Researcher: The target is a protein from Paracoccaceae that contains a peptidoglycan binding-like domain. Its site is made of helices and loops, and the binder is a nanobody, numbered sequentially along its chain.

Target sequence: MINRRNILISAPAALLCAHAATAQSAGVTVEEVRAVFEQRDRGTRMMAQRGLQGEGYYTGPIDGAWGPGTAEAYRKLIASPRYQRHASGWTWSREAQVIDTLLFLNSDAFL

Starting nanobody: DVQLVESGGGLVQPGGSLRLSCAASESIVSRYAMAWYRQGPGEQRELVAVIYLLDIQAYADSVKGRFTISRDNAKNMVYLLMSNLRPEDTAVYYCNRYHGGPWGQGTQVTVSS

Predicted starting complex, target first:
């Protein structure tokens, strides 16, 4: 049976090409970021929004509430060259990747 | 400039435990995300664990469930508790600010039977 998880060791390239259009979904998604954002206390959620505001991705209120503005800000972050360069070096679990994405602009990563 | 001094490494048998310590010369541990990295023989330095502000933690897949990063802001210290050590954990371990530099000399961990 064909292995759909893009396991390069066990799957031919043709099946991986079928997933090329979903390669973006193999990276951290905004929905995953929302999930961990909502699990944080309000101070952490506000801190994440301040990071997005400081980079110019977010112009809404710093209130710890996830809305369309916060979601769009994370879409911009995830698409950014600096984030993509950072993320390309991960050897981390998916959970760690999502946490790192949530807090990317609240670390020294972008200096 | 801030100095970071790693200690606590040594020779340990597989399955053993070690606690690494990182002493900072200035009050940086409470202000920045702090991380442990390691570099095995012939390998690139890799990120092992991060502790963010508000004590949120993240780990490399290879160490999750076995290693714990922590910090003591009052003592300006960062720790890495390593359990169930394996030969592939053999490396020089370094601490720093997350994405920081320059690097100290590190502390050698050798896991060998």
């Amino acid at each position: 049976m064909i292995n759909r998880r893009n396991i390069l060791i066990s799957a031919p390239a043709a099946l991986l090409c079928a997933h090329a259009a979903t390669a973006q979904s193999a990276g951290v998604t905004v929905e995953e970021v929302r999930a961990v954002f909502e699990q944080r206390d309000r101070g952490t959620r506000m801190m994440a929004q301040r990071g997005l505001q400081g980079e110019g991705y977010y112009t809404g209120p710093i209130d710890g509430a996830w809305g369309p503005g916060t979601a769009e800000a994370y879409r911009k972050l995830i698409a950014s060259p600096r984030y993509q360069r950072h993320a390309s070096g991960w050897t981390w679990s998916r959970e760690a990747q999502v946490i790192d994405t949530l807090l990317f602009l609240n670390s020294d990563a972008f200096l | 400039d801030v100095q970071l001094v790693e200690s606590g490494g040594g020779l340990v048998q597989p399955g053993g435990s070690l606690r690494l310590s990182c002493a900072a010369s200035e009050s940086i541990v409470s202000r920045y995300a702090m991380a442990w990295y390691r570099q095995g023989p012939g390998e690139q330095r890799e990120l092992v664990a991060v502790i963010y502000l508000l004590d949120i933690q993240a780990y490399a897949d290879s160490v999750k469930g076995r290693f714990t990063i922590s910090r003591d802001n009052a003592k300006n210290m960062v720790y890495l508790l390593m359990s169930n050590l394996r030969p592939e954990d053999t490396a020089v371990y370094y601490c720093n600010r997350y994405h920081g530099g320059p690097w100290g000399q590190g502390t050698q961990v050798t896991v060998s039977s």

Modeller: Every structure and outcome here is a computed prediction, with no assay behind it. At the start, the binder's CDR2 lies against target T44, M47, W92, D100 and L103, while CDR3 reaches target H86, D100 and S107 to A109. The framework meets target W92, S93 and E95.

Researcher: True or false: Y52T, in CDR2, changes binding very little.

Modeller: False; predicted binding deteriorates sharply. The parent's Y52 hydrogen-bonds to target D100 and rests against target L103. Threonine keeps a hydroxyl but is probably too short to do either job. The design has no reliable pose, and the parent stays.

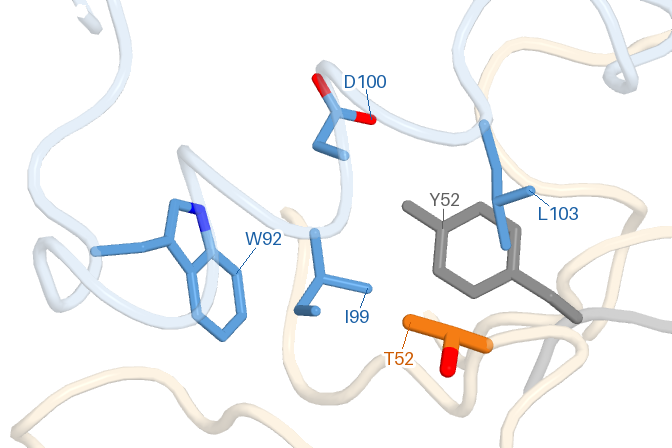
Y52T beside target W92, I99, D100 and L103, with the old side chain gray, the new one orange and target residues blue. Dashes in these pictures mark polar contacts in a single prediction; a bond that most other predictions lack is treated as absent in the text.

Researcher: What does I56K, also in CDR2, do to affinity?

Modeller: It lowers predicted affinity greatly, so it is dropped. Binder I56 sits against target T44 and L103, whereas the lysine design cannot be placed with confidence. A charge may be costly on that largely nonpolar patch.

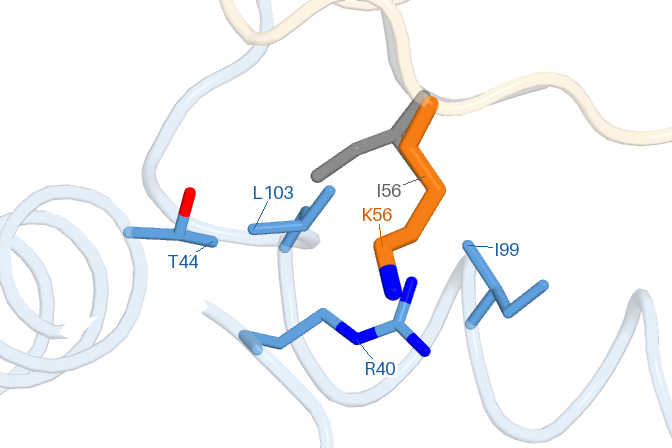
I56K laid onto the parent's pose, with target R40, T44, I99 and L103.

Researcher: What's the likely effect of Y52F?

Modeller: Likely a loss in binding, though smaller than with threonine. Phenylalanine keeps a ring that could cover target L103 but lacks the hydroxyl that bonds to target D100. The pose is uncertain, but the two substitutions suggest that both ring and hydroxyl matter. Tyrosine stays.

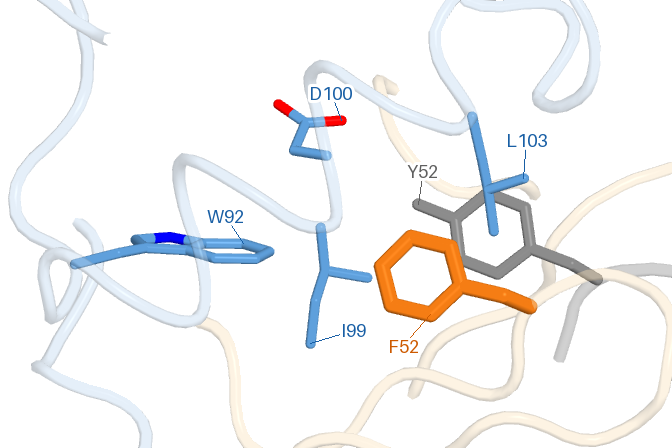
Y52F with target W92, I99, D100 and L103.

Researcher: Would Y52R, L53Y and Y59L together make the binder better?

Modeller: Probably not; it looks much worse. In the parent's CDR2, Y52 bonds to target D100, L53 meets target M47, and Y59 grazes target W92 and A96. Arginine could in principle pair with aspartate, yet no dependable pose emerges. Losing Y52 is a plausible cause, though the mutations cannot be separated.

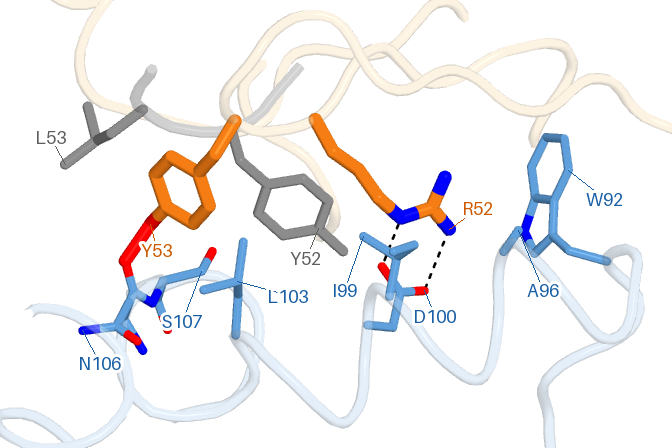
Y52R and L53Y with target W92, D100, L103, N106 and S107.

Researcher: True or false: combining Y52I, I56V and Y59L leaves binding about the same.

Modeller: False; binding is predicted to weaken, and the starting design remains the parent. Isoleucine cannot hydrogen-bond to target D100 as tyrosine does, valine trims the side chain facing target T44 and L103, and leucine replaces a marginal contact. Without a trustworthy pose, each mutation's share is unknown.

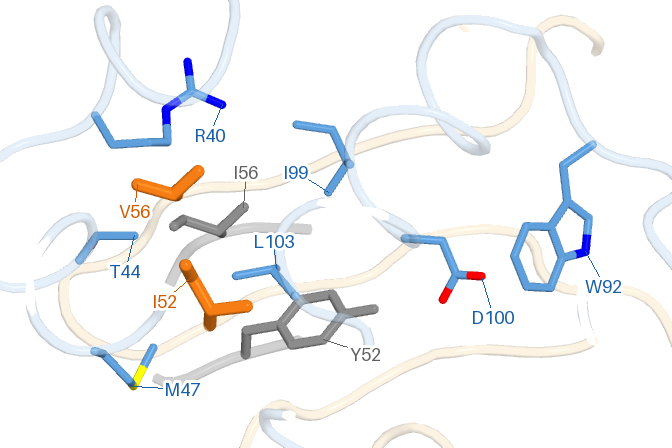
Y52I and I56V with target T44, I99, D100 and L103.

Researcher: What do V50T, L54I and R97I do to affinity?

Modeller: They lower modelled affinity steeply, and none is kept. V50T puts a polar group where the binder meets target W92, L54I reshapes the side chain against target T44, and R97I removes CDR3's salt bridge to target D108. Any of these could hurt, and the new contacts are unresolved.

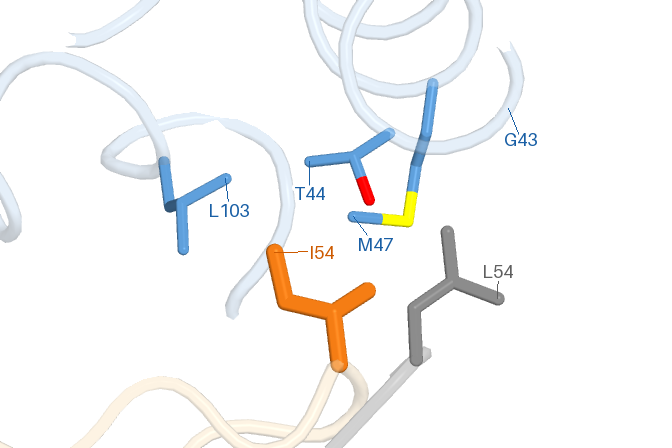
L54I with target G43, T44, M47 and L103.

Researcher: What's the likely effect of Y52F with Y59R and Y98Q?

Modeller: Likely a large loss in binding. Binder Y98, in CDR3, hydrogen-bonds to target H86 and D100 and leans on target S107. This design therefore replaces both tyrosines that hold D100, and adds a charge at binder position 59. It has no credible pose and fares worse than Y52F alone, suggesting a further cost from one or both added mutations.

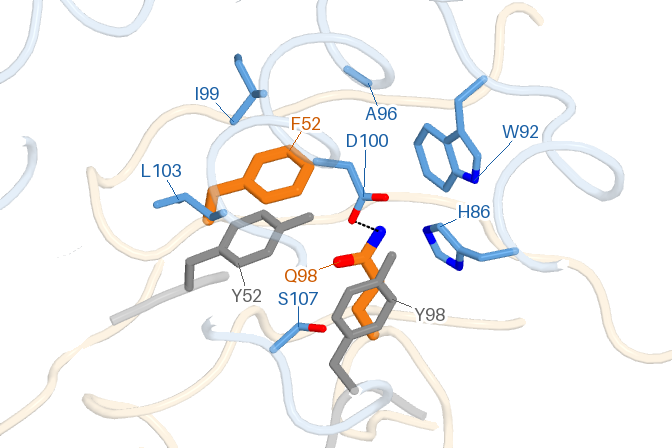
Y98Q and Y52F with target H86, D100, L103 and S107.

Researcher: Would I56V alone make the binder better?

Modeller: Probably, yes, and it becomes the parent. Valine keeps isoleucine's contact with target L103 and gives up the one with target T44. The smaller branched side chain may fit more easily, though the contacts don't establish why. Its earlier appearance in a poorer design shows how companions can mask a useful mutation.

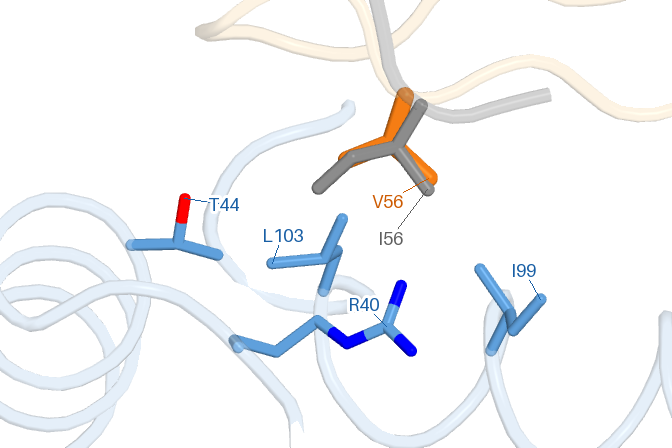
I56V with target R40, T44, I99 and L103.

Researcher: True or false: compared with this parent, V56M changes binding very little.

Modeller: False; computed binding deteriorates, so valine stays. Methionine still meets target L103 and also reaches target R40 and I99, but binder L54 loses its contact with target G43. The longer side chain may nudge the loop out of place. Touching more of the target need not mean fitting it better.

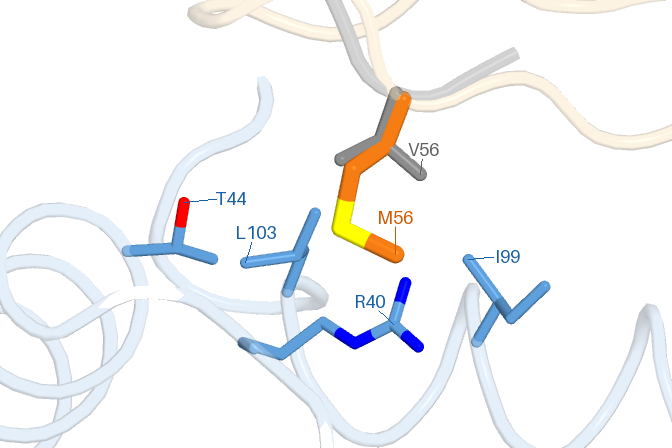
V56M with target R40, T44, I99 and L103.

Researcher: What do L54M, A58I and H99G do to affinity?

Modeller: They raise predicted affinity substantially, and all three carry forward. In CDR2, M54 keeps leucine's contacts with target G43 and M47 and adds T44. Where alanine meets only target W92, I58 extends to target A96, I99 and D100 as well. In CDR3, G99 gives up histidine's hydrogen bond and packing with target H86. Fuller nonpolar packing plausibly outweighs that loss, but no single mutation can take the credit.

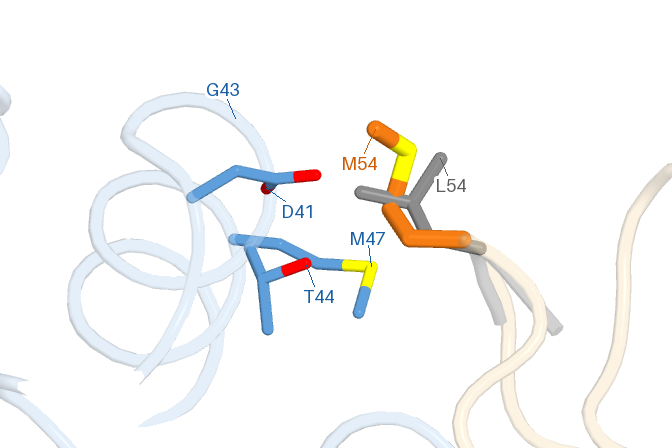
L54M with target D41, G43, T44 and M47.

Researcher: What's the likely effect of V50I, in CDR2?

Modeller: Likely a gain in binding, making this the new parent. By now V50 only brushes target W92, and isoleucine's extra carbon seems to close the gap to that ring. Binder Y52 also gains packing against target D100, while framework D61 loses its hydrogen bond to the backbone of target S93.

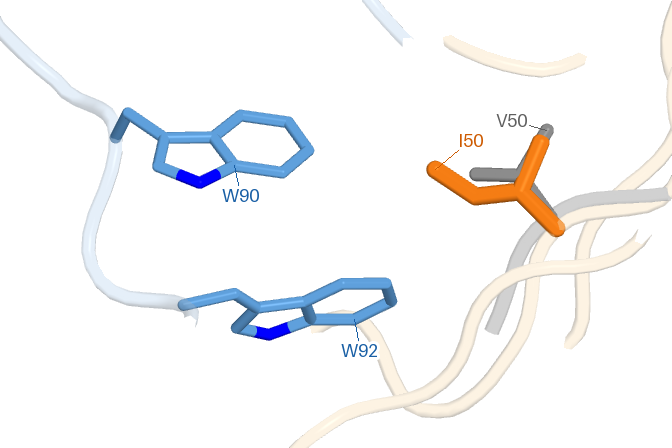
V50I with target W90 and W92.

Researcher: Would Y32H, I50W and L53I make the binder better?

Modeller: Probably not; it looks far worse, and the parent stands. In CDR1, H32 hydrogen-bonds to target D108, where the parent's tyrosine has no lasting contact. W50 still meets target W92, and I53 loses leucine's faint touch on target M47 and N106. Elsewhere, binder Y98 gains a backbone hydrogen bond to target D108, Y52 loses its packing against target D100, and I58 trades target W90 for D100. Bulky tryptophan may displace its neighbours, but this design doesn't isolate it.

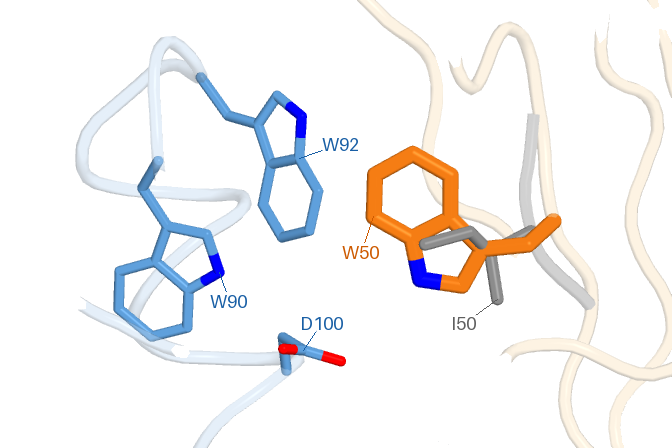
I50W with target W90, W92 and D100.

Researcher: True or false: Y52D makes little difference to binding.

Modeller: False; expected binding falls heavily, so Y52 stays. Aspartate removes the ring lying against target D100 and L103, and replaces a hydrogen-bond donor with a negative charge. Repulsion from D100 is a reasonable inference, though there is no firm pose to support it.

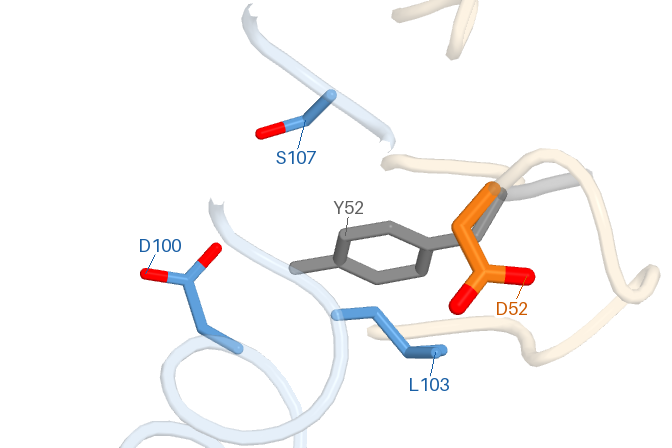
Y52D laid onto the parent's pose, with target D100, L103 and S107.

Researcher: What does I58K do to the binder's affinity?

Modeller: It cuts predicted affinity severely and is discarded. The parent's I58 nestles among target W90, W92, A96 and I99. The lysine design finds no convincing placement, probably because those hydrophobic side chains offer a buried charge little compensation for losing water.

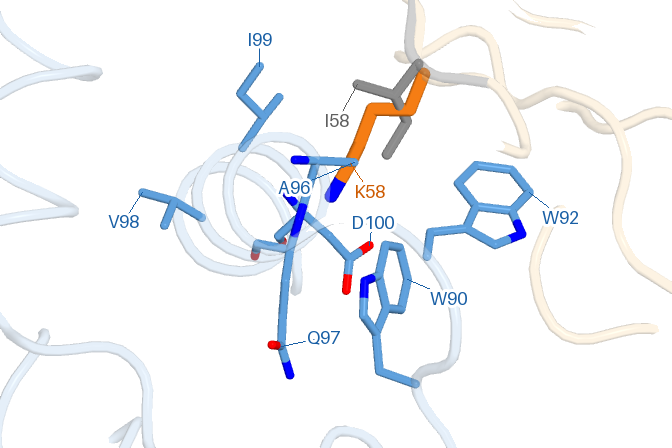
I58K laid onto the parent's pose, with target W90, W92, A96 and I99.

Researcher: What's the likely effect of I58P?

Modeller: Likely a large loss in binding, so isoleucine stays. Proline keeps contact with target W92 and A96 but loses W90 and I99. It probably underfills the pocket and may strain the binder's backbone. New backbone hydrogen bonds from binder Y98 to target D108 and A109 do not make up the difference.

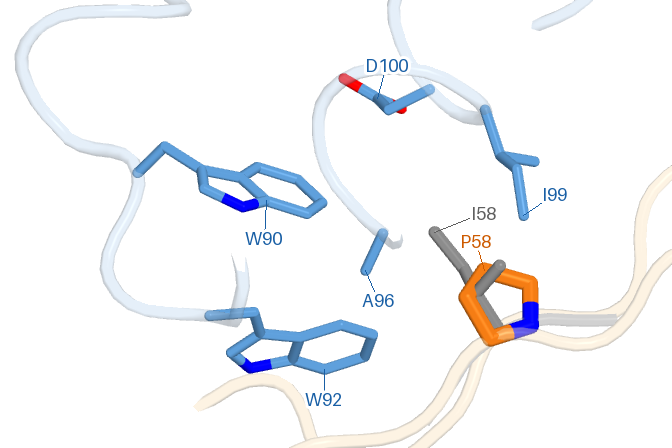
I58P with target W90, W92, A96, I99 and D100.

Researcher: Would Y32L, Y59R and Y98L make the binder better?

Modeller: Probably not; it looks much worse. Binder L32 skims target S107 and D108, where tyrosine makes no stable contact, and position 59 hardly meets target W92 either way. L98 loses tyrosine's hydrogen bonds to target H86 and D100 and only grazes D100 and S107. Binder I50 gains target W90 and L53 gains target N106, while M54 loses target T44. Y98L is the likeliest cause, though it is never tried alone.

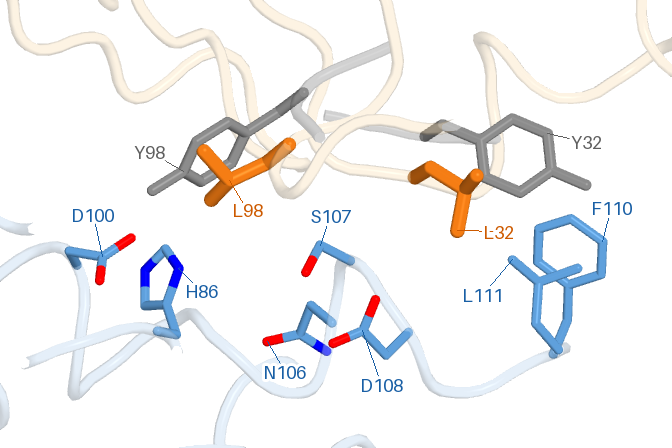
Y98L and Y32L with target H86, D100, S107 and D108.

Researcher: Which design comes out best overall?

Modeller: The one carrying V50I, L54M, I56V, A58I and H99G. It is predicted to bind far better than the start, with a confidently modelled interface.

Final sequence: DVQLVESGGGLVQPGGSLRLSCAASESIVSRYAMAWYRQGPGEQRELVAIIYLMDVQIYADSVKGRFTISRDNAKNMVYLLMSNLRPEDTAVYYCNRYGGGPWGQGTQVTVSS

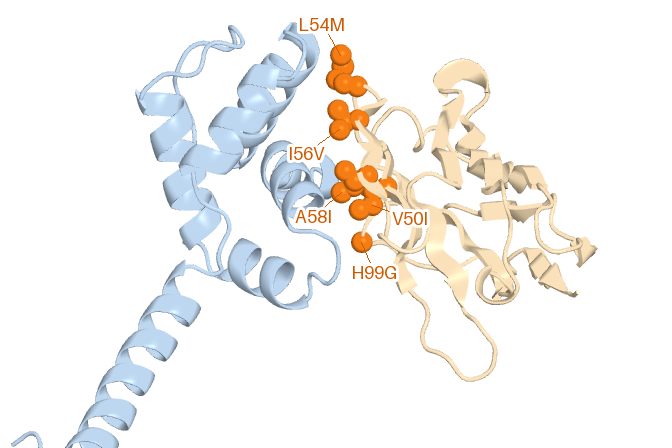
The whole final complex, with the target pale blue, the binder pale orange and side chains that differ from the start as orange spheres.

Researcher: What does this target want from a binder?

Modeller: The predictions favor tyrosines at binder positions 52 and 98, both hydrogen-bonding to target D100, with Y52 also covering target L103 and Y98 bonding to target H86. The case for Y52 is firmer, since it rests on single mutations.

Around them, the predictions favor nonpolar side chains of fitting size: isoleucine at 50 against target W92, isoleucine at 58 among target W90, W92, A96 and I99, and compact valine at 56 against target L103. Binder M54 lies across target G43, T44 and M47, though it and G99 are supported only as part of a group. In the framework, L47 and A60 also meet target W92, and K64 forms a salt bridge with target E95, but no mutation tests these.

The predictions argue against replacing binder Y52, against lysine at 56 or 58, methionine at 56 and proline at 58, and, less certainly, against tryptophan at 50 or losing Y98.